# Shaping a minibinder for a putative restriction endonuclease domain

The target is a putative restriction endonuclease domain-containing protein from Bacillaceae, possibly just one domain of it.

Target sequence: MIVPSEKKLSLEEFYKMRKGNNQLLEYIDGIVFMSPSPSTFHQRISGRLHAKLFNFLEGKECEVFHAPFDIELSDDNQEETKVVTPDLSVICDKTGLDQNKYSGSPTMIIEILGPSNQSHD

The starting 90-residue minibinder: NLIFILKIFYLNKKTGEVEKEVPVIVIAPEDASDALMEKAKRRLKRIIKIAYEVAKSKGLKLKVEAAQPNVSASISQSKDSLSQSVDLRR

Modelled complex:
Amino acid sequence: MIVPSEKKLSLEEFYKMRKGNNQLLEYIDGIVFMSPSPSTFHQRISGRLHAKLFNFLEGKECEVFHAPFDIELSDDNQEETKVVTPDLSVICDKTGLDQNKYSGSPTMIIEILGPSNQSHD
Amino acid sequence: NLIFILKIFYLNKKTGEVEKEVPVIVIAPEDASDALMEKAKRRLKRIIKIAYEVAKSKGLKLKVEAAQPNVSASISQSKDSLSQSVDLRR
């Protein structure tokens, strides 16, 4: 029986691909997914929400980030890693925050859906 | 704009108590096409799958609830105040 092998990338290979590509790529268990490029409409909504969240969170323990911003989710008992880029992420437990990404589950995420300038899924 | 709130609950397997709640707020245009809605469903299914795998790896149970948005009287005053202080209907 011939089993088709699906090409999978290591996490290191995914990050290397990101250097030579744009930041609209997500990584789930070896498989790369392209996120749609945001339209002007998406940018306006994202900007308004980010500003409102930023102002609300001033002086509090939580911080808001907007895409592109990587959320890295790793299994403690498995070596599978997922890298996703929500439109907005609120992070209150900053233990997993480093210079380039957040490792852990965010406190809240916001996804803005609308017409895409690109035809990908 | 249409606003959908998907609440992801991570539950203690023995007590059933909620250990973490992550609201996922989805904003879509009112005139979303069938194609956009299918794309939205696939993205939500992917988010739920990721949450399930995280819950499993941490020995927690996952519960997912859909909530209907409320205009200015946002729902979860006992949760992150973010959903209370931000008008998501824009």

The site centres on the target strand from Thr107 to Leu113, largely hydrophobic but interrupted by Glu111. Nearby lie the target's helical Phe41, Ile45 and Leu49, and a mixed patch including Glu26, Ile28, Leu73 and Lys82. The binder lays its second strand alongside the target strand and rests its first helix on the mixed patch.

Nothing here is measured experimentally: structures and binding effects alike are computational predictions. Each mutant alters the working design, the best binder so far.

## 1. Position 23

Problem: In the binder's second strand, Pro23 lies against target Met108 and makes a backbone hydrogen bond with Ile109. What follows from changing proline 23 to isoleucine?

Solution: The change is expected to help greatly, and this becomes the working design. The pose shifts and some helix contacts disappear, but Ile23 keeps both partners and adds a backbone bond to target Thr107. Proline lacks an amide hydrogen, so replacing it probably lets the strands pair more fully.

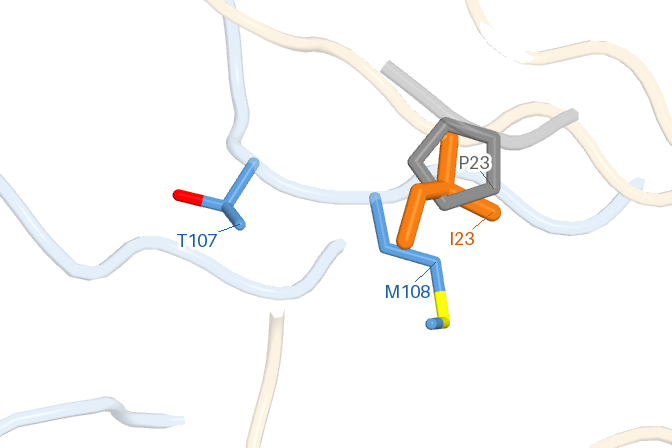
Proline 23 to isoleucine beside target Thr107 and Met108, with the old side chain gray, the new orange and the target's residues blue. In every panel, a dashed line is a polar contact in that particular model; the description keeps to bonds found in a majority of the models.

## 2. Positions 21, 27 and 28

Problem: Along that strand, Glu21 grazes target Thr107, Ile27 rests on target Ile110 and Ile112, and Ala28 just reaches target Leu113. What about glutamate 21 to isoleucine, isoleucine 27 to valine and alanine 28 to leucine?

Solution: Together they are expected to help, and all three carry forward. Leu28 settles against target Leu113, while Val27 keeps its backbone bonds but loses target Ile110. Leucine's extra hydrophobic surface may explain the gain, though no change is isolated.

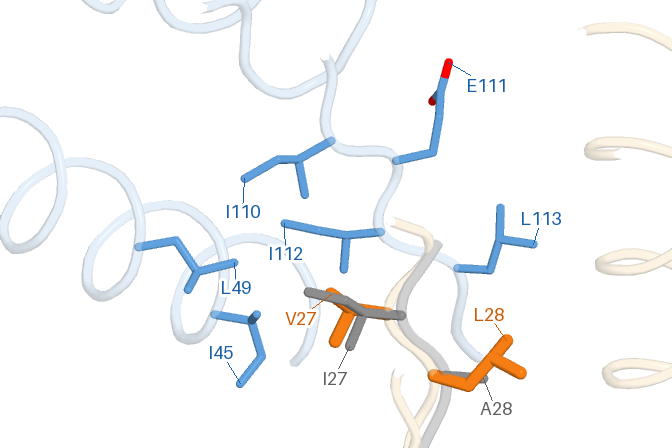
Isoleucine 27 to valine and alanine 28 to leucine, near target Ile110, Ile112 and Leu113.

## 3. Positions 1, 22 and 87

Problem: Binder Asn1 skims target Phe41 and Ile45, Val22 skims target Ser105 through Thr107, and Asp87 brushes target Lys52. How do asparagine 1 to aspartate, valine 22 to lysine and aspartate 87 to glutamate fare?

Solution: This mutant is expected to hurt binding and is dropped. Lys22 bonds to the backbone of target Ser105, while binder Lys20 loses its hold there. The lysines may compete for one partner.

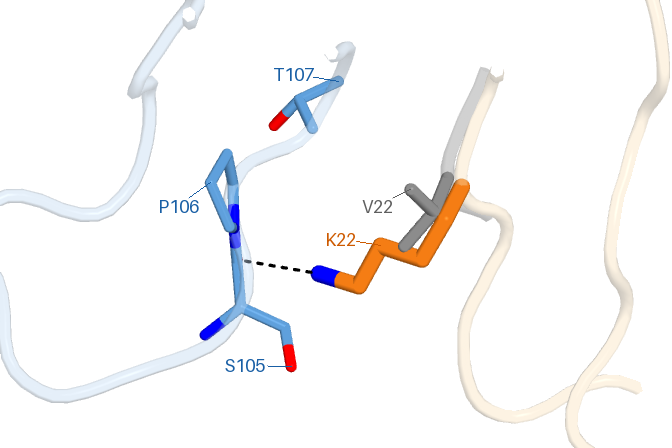
Valine 22 to lysine beside target Ser105, Pro106 and Thr107.

## 4. Position 22

Problem: Val22, in the second strand, only lightly touches target Ser105 through Thr107. What does valine 22 to lysine do alone?

Solution: It is expected to hurt badly. Lys22 again takes target Ser105 from Lys20, the pose shifts, and binder Arg46 loses its salt bridge to target Glu26. The new hydrogen bond apparently costs more than it returns, and valine's preference for strands may also be missed.

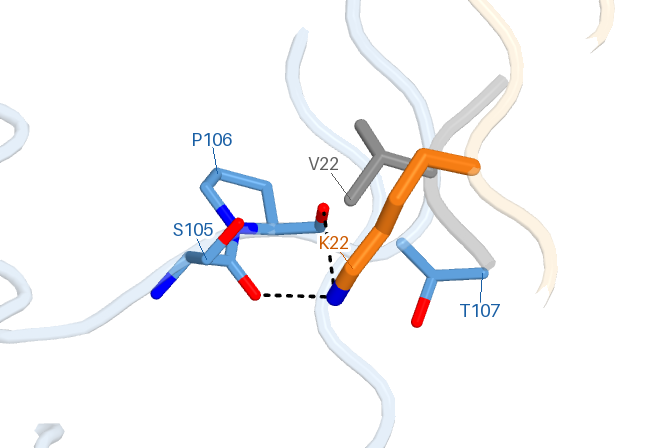
Valine 22 to lysine, with target Ser105 through Thr107.

## 5. Positions 26, 75 and 86

Problem: Among the binder's strands, Val26 meets target Leu113, Ile75 has no regular partner, and Val86 meets target Lys52, Leu53 and Phe56. What comes of valine 26 to arginine, isoleucine 75 to valine and valine 86 to threonine?

Solution: The set is expected to hurt severely. No reliable pose emerges, so contacts cannot explain why. Putting charged or polar groups at two hydrophobic contacts is a plausible cause.

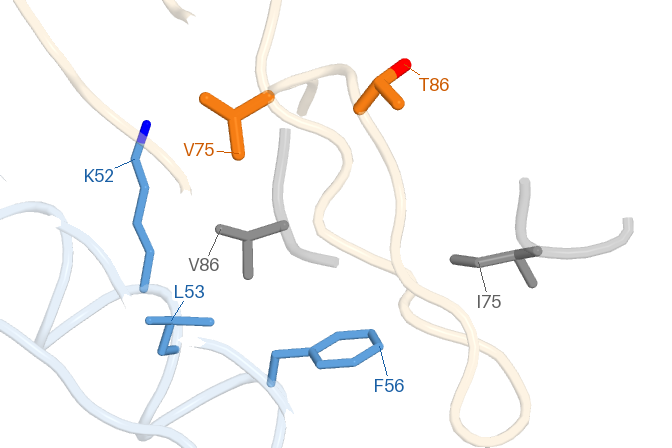
Valine 86 to threonine and isoleucine 75 to valine, overlaid on the earlier pose with target Lys52, Leu53 and Phe56.

## 6. Position 2

Problem: Leu2, in the binder's first strand, makes no lasting target contact. How does leucine 2 to asparagine affect binding?

Solution: Little difference is expected, and the working design stands. Asn2 finds no partner either, which probably explains the indifference.

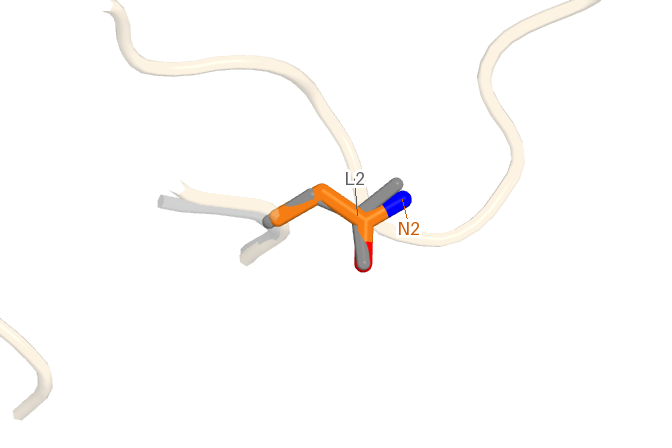
Leucine 2 to asparagine, with no target residue close enough to draw.

## 7. Positions 22, 79 and 81

Problem: Binder Val22 grazes target Ser105 through Thr107, while loop residues Lys79 and Ser81 lack steady partners. What happens with valine 22 to lysine, lysine 79 to leucine and serine 81 to alanine?

Solution: The combination is expected to hurt greatly. Leu79 reaches target Leu53, but the pose moves, Lys20 loses target Ser105 and Arg46 loses target Glu26. This repeats the disruption from Lys22 alone, making it the likely cause.

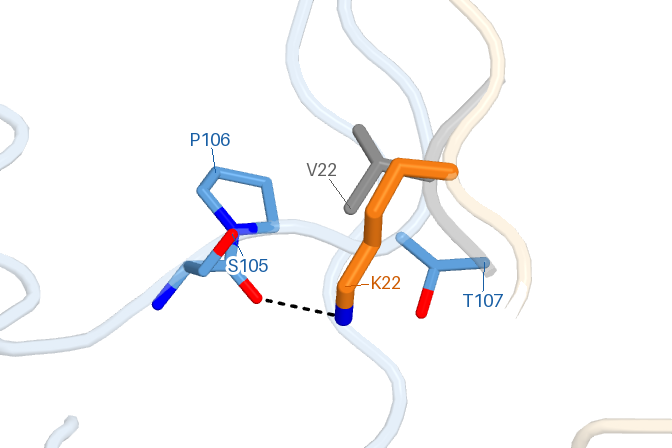
Valine 22 to lysine, alongside target Ser105, Pro106 and Thr107.

## 8. Position 26

Problem: Binder Val26 leans on target Leu113. What is the effect of valine 26 to isoleucine?

Solution: Predicted binding stays about level, so valine remains. Ile26 touches target Glu111 as well as Leu113, but either branched hydrophobic residue seems sufficient.

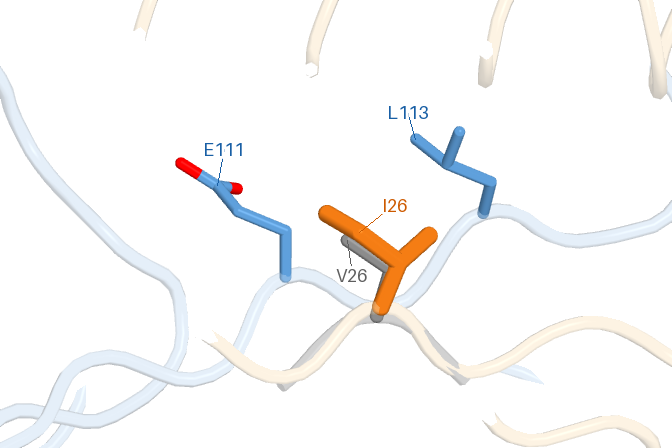
Valine 26 to isoleucine near target Glu111 and Leu113.

## 9. Position 1

Problem: The binder's terminal Asn1 brushes target Phe41 and Ile45. What does asparagine 1 to aspartate do alone?

Solution: The change is expected to be neutral and is not kept. Asp1 makes the same glancing contacts, probably too marginal for its charge to matter.

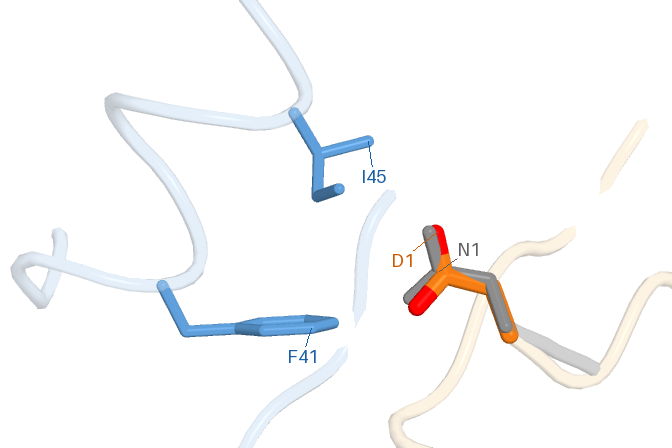
Asparagine 1 to aspartate near target Phe41 and Ile45.

## 10. Positions 27, 40 and 47

Problem: Binder Val27 touches target Ile112 and pairs with the backbones of Glu111 and Leu113. On the binder's helix, Ala40 grazes target Leu113, and Ile47 target Ile109 and Glu111. What about valine 27 to lysine, alanine 40 to isoleucine and isoleucine 47 to lysine?

Solution: The trio is expected to hurt. Lys27 reaches target Phe41, Ile40 meets target Leu113, and Lys47 forms a salt bridge with target Glu111. However, the strand pairing slips: binder Ile21 now bonds to target Thr107 and Ile109, and Ile23 to target Glu111. That altered register may outweigh the new contacts.

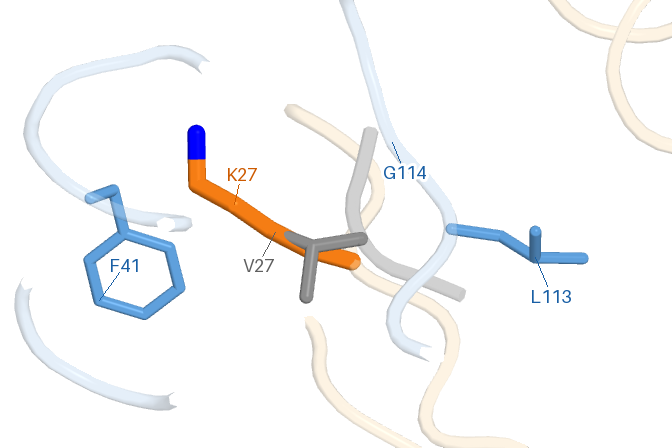
Valine 27 to lysine near target Phe41 and Leu113, with the old binder overlaid on the new pose.

## 11. Positions 43, 47 and 88

Problem: Binder Arg43 forms a salt bridge with target Glu111, Ile47 skims target Ile109 and Glu111, and Leu88 touches target Leu49. How do arginine 43 to histidine, isoleucine 47 to histidine and leucine 88 to methionine fare?

Solution: They are expected to hurt. His47 hydrogen-bonds to target Glu111 and His43 meets target Leu113, but the salt bridge disappears and Met88 has no steady contact. Mostly uncharged histidine is probably a poor substitute for arginine, though either loss could matter.

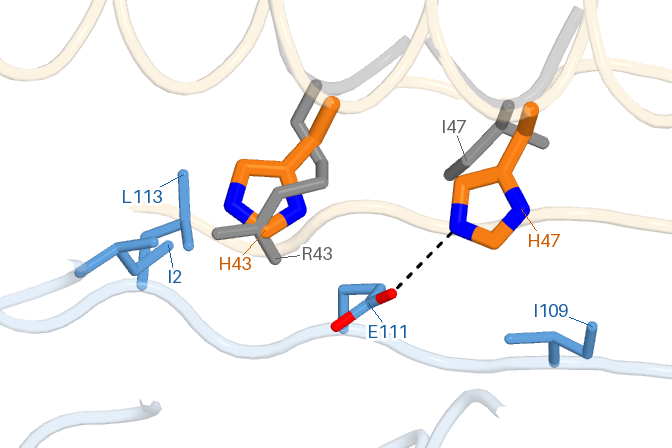
Arginine 43 to histidine and isoleucine 47 to histidine, near target Ile109, Glu111 and Leu113.

## 12. Position 78

Problem: Ser78 sits in a binder loop without a consistent target partner. What follows from serine 78 to glycine?

Solution: It is expected neither to help nor to hurt, and serine stays. Gly78 is equally detached, and the contacts gained elsewhere appear to add little.

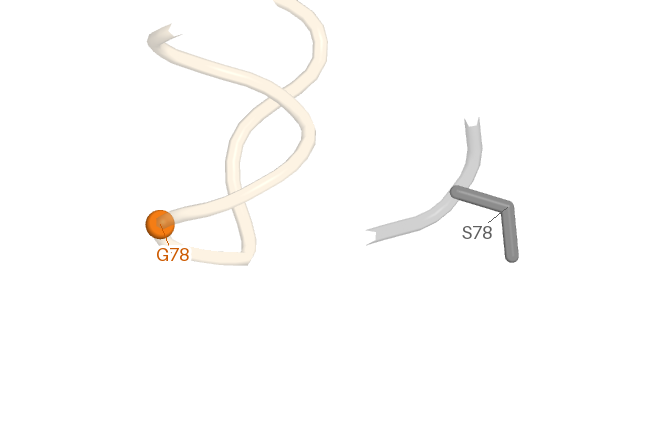
Serine 78 to glycine, with the old binder overlaid on the new pose and no target residue nearby.

## 13. Position 39

Problem: Lys39, on the binder's helix, just reaches target Leu113 and His120. What does reversing its charge, lysine 39 to glutamate, do?

Solution: Essentially no effect is expected, so lysine remains. Glu39 still grazes target Leu113, suggesting that this peripheral position tolerates either charge.

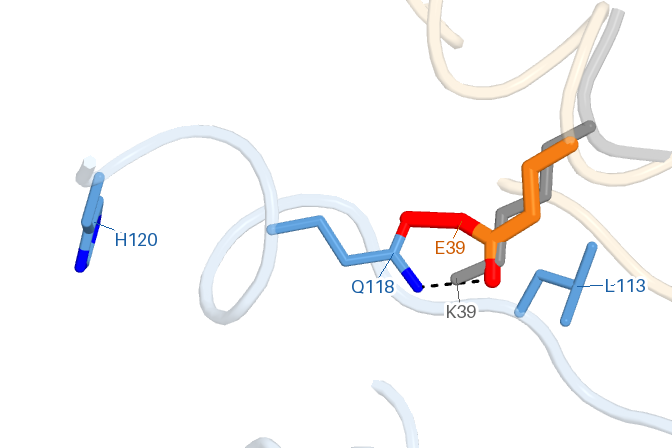
Lysine 39 to glutamate near target Leu113, Gln118 and His120.

## 14. Position 28

Problem: Binder Leu28 rests against target Leu113. How does leucine 28 to isoleucine compare?

Solution: The two are expected to bind similarly, and leucine stays. Isoleucine preserves the contact, so the exact branching seems unimportant.

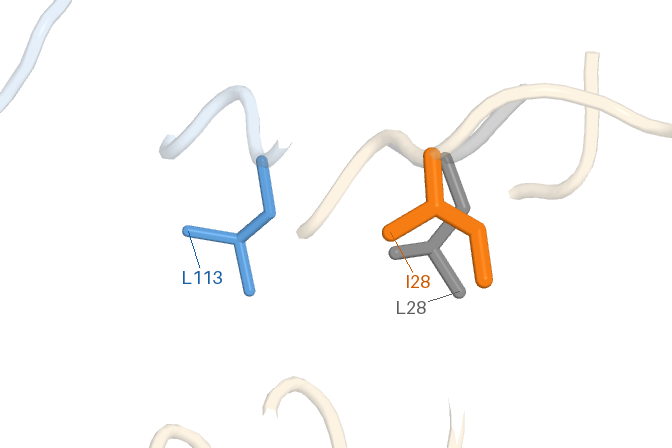
Leucine 28 to isoleucine beside target Leu113.

## 15. Positions 23, 26 and 86

Problem: Binder Ile23 lies on target Met108, Val26 on target Leu113, and Val86 on target Lys52, Leu53 and Phe56. What comes of isoleucine 23 to valine, valine 26 to isoleucine and valine 86 to isoleucine?

Solution: The expected result is a draw, and none is kept. Val23 preserves the strand pairing, Ile26 adds target Glu111, and Ile86 loses steady contact. The contacts at 86 may be dispensable, or offset by gains elsewhere.

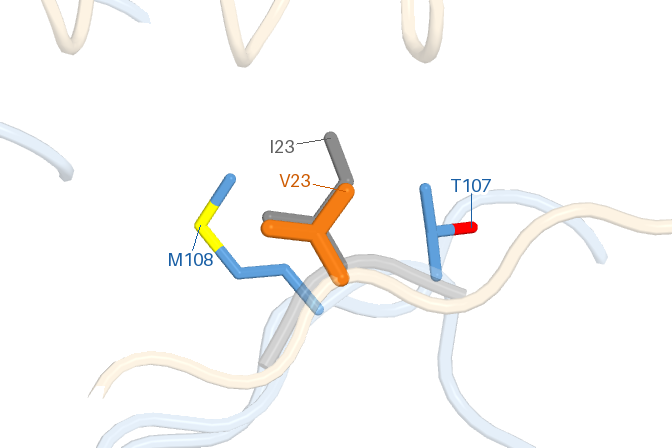
Isoleucine 23 to valine beside target Thr107 and Met108.

## 16. Position 46

Problem: From the binder's helix, Arg46 forms a salt bridge with target Glu26 and touches target Ile28. What about arginine 46 to lysine?

Solution: Binding is expected to hold roughly steady, and arginine remains. Lys46 only brushes target Ile28 and Phe33, so this salt bridge appears unnecessary. Its loss alone therefore probably does not explain the Lys22 mutants.

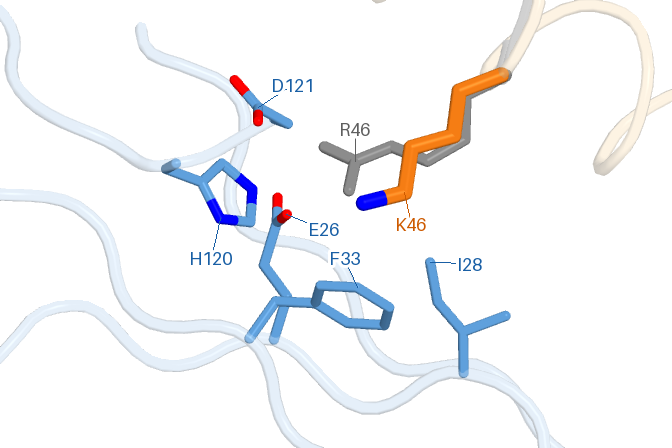
Arginine 46 to lysine near target Glu26, Ile28 and Phe33.

## 17. Positions 21, 22 and 57

Problem: Binder Ile21 and Val22 skim the target around Thr107, while helical Ser57 touches target Asp75. What happens with isoleucine 21 to lysine, valine 22 to isoleucine and serine 57 to lysine?

Solution: This set is expected to hurt. The light contacts at 21 and 22 persist. Lys57 gains a salt bridge to target Glu80 but approaches the target's positive Lys82, and binder Val54 loses target Leu73. Repulsion and lost packing may contribute, although no single change can be blamed.

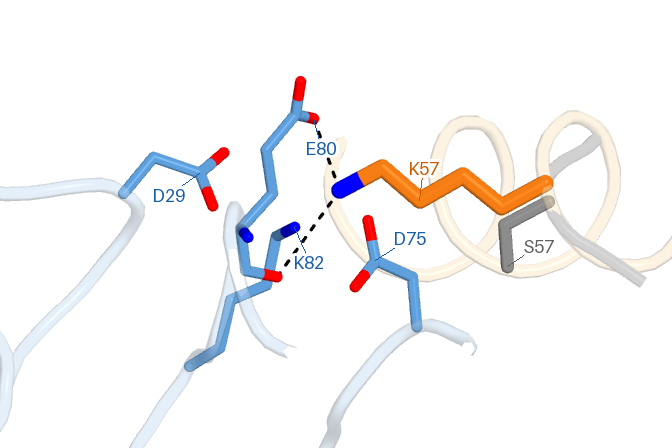
Serine 57 to lysine near target Asp75, Glu80 and Lys82.

## 18. Position 23

Problem: Binder Ile23 touches target Met108 and pairs with the backbones of Thr107 and Ile109. What does isoleucine 23 to valine do alone?

Solution: No real difference is expected, and isoleucine stays. Val23 keeps all these contacts, suggesting that the advantage over proline lies mainly in the backbone.

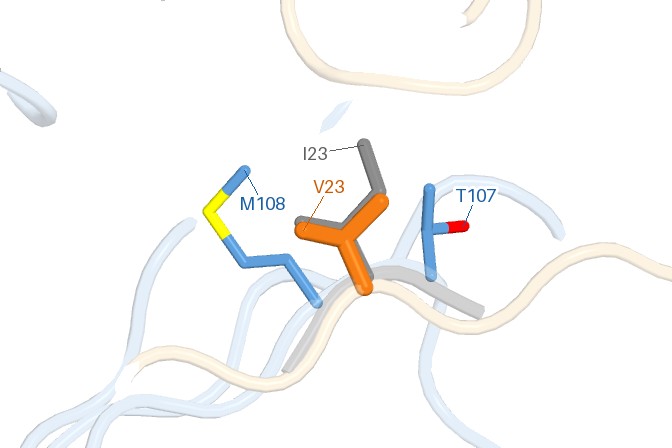
Isoleucine 23 to valine, with target Thr107 and Met108.

## 19. Positions 27, 53 and 87

Problem: Binder Val27 touches target Ile112, Glu53 forms a salt bridge with target Lys82 near the target's acidic Asp29 and Glu80, and Asp87 grazes target Lys52. How do valine 27 to isoleucine, glutamate 53 to aspartate and aspartate 87 to glutamate fare?

Solution: The combination is expected to help and becomes the working design. Ile27 meets target Ile45 and Ile110, while Glu87 has no steady partner. The shorter Asp53 keeps its salt bridge but is no longer close to target Glu80. Reduced repulsion and better packing are both plausible, but neither is isolated, and an earlier gain included the reverse change at 27.

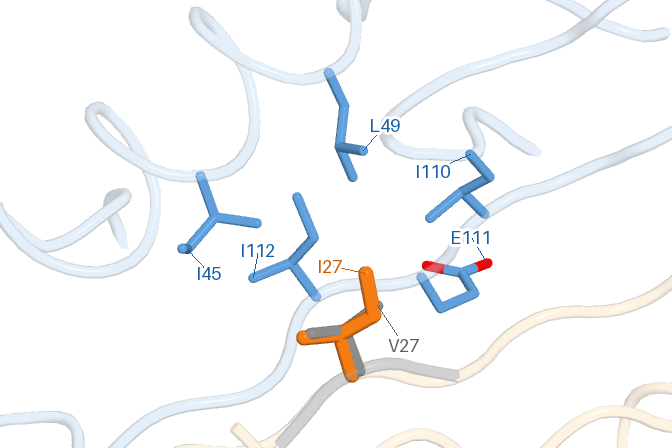
Valine 27 to isoleucine near target Ile45, Ile110 and Ile112.

## What the target asks of a binder

That last mutant is the best overall, predicted to bind far better than the start. It carries glutamate 21 to isoleucine, proline 23 to isoleucine, alanine 28 to leucine, glutamate 53 to aspartate and aspartate 87 to glutamate, and its interface is modelled with confidence.

Final sequence: NLIFILKIFYLNKKTGEVEKIVIVIVILPEDASDALMEKAKRRLKRIIKIAYDVAKSKGLKLKVEAAQPNVSASISQSKDSLSQSVELRR

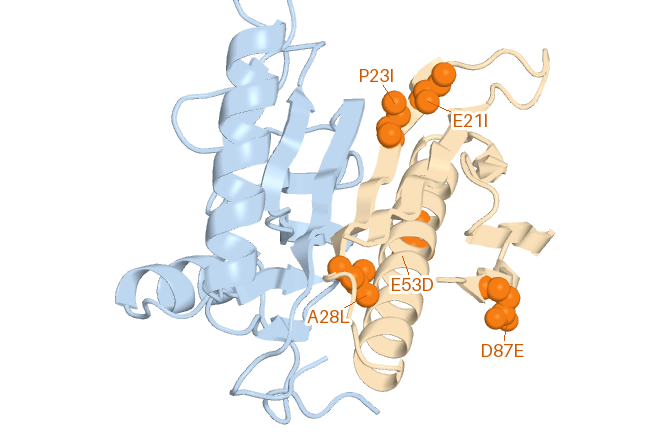
The final complex, with the target pale blue, the binder pale orange and side chains that differ from the start as orange spheres.

Above all, the predictions favor a binder strand whose positions 23, 25 and 27 pair with the backbone of target Thr107 through Leu113. Branched hydrophobic side chains suit it: isoleucine or valine at 23 through 27, and leucine or isoleucine at 28. At its beginning, they favor Val22, leaving Lys20 to hold target Ser105.

On the helix, the favored design keeps Arg43 opposite target Glu111, hydrophobic residues at 47, 50 and 54 against target Ile109, Ile28 and Leu73, and a short acidic residue at 53 beside target Lys82. Binder positions 1, 2, 39, 46 and 78 tolerate the changes tried.

The clearest things to avoid are proline at 23 and lysine at 22. Combined changes also cast doubt on positive charges at 26, 27 and 57, and on polar replacements at 47. In these predictions, a new hydrogen bond or salt bridge does not pay when it disturbs the strand pairing or the contacts around it.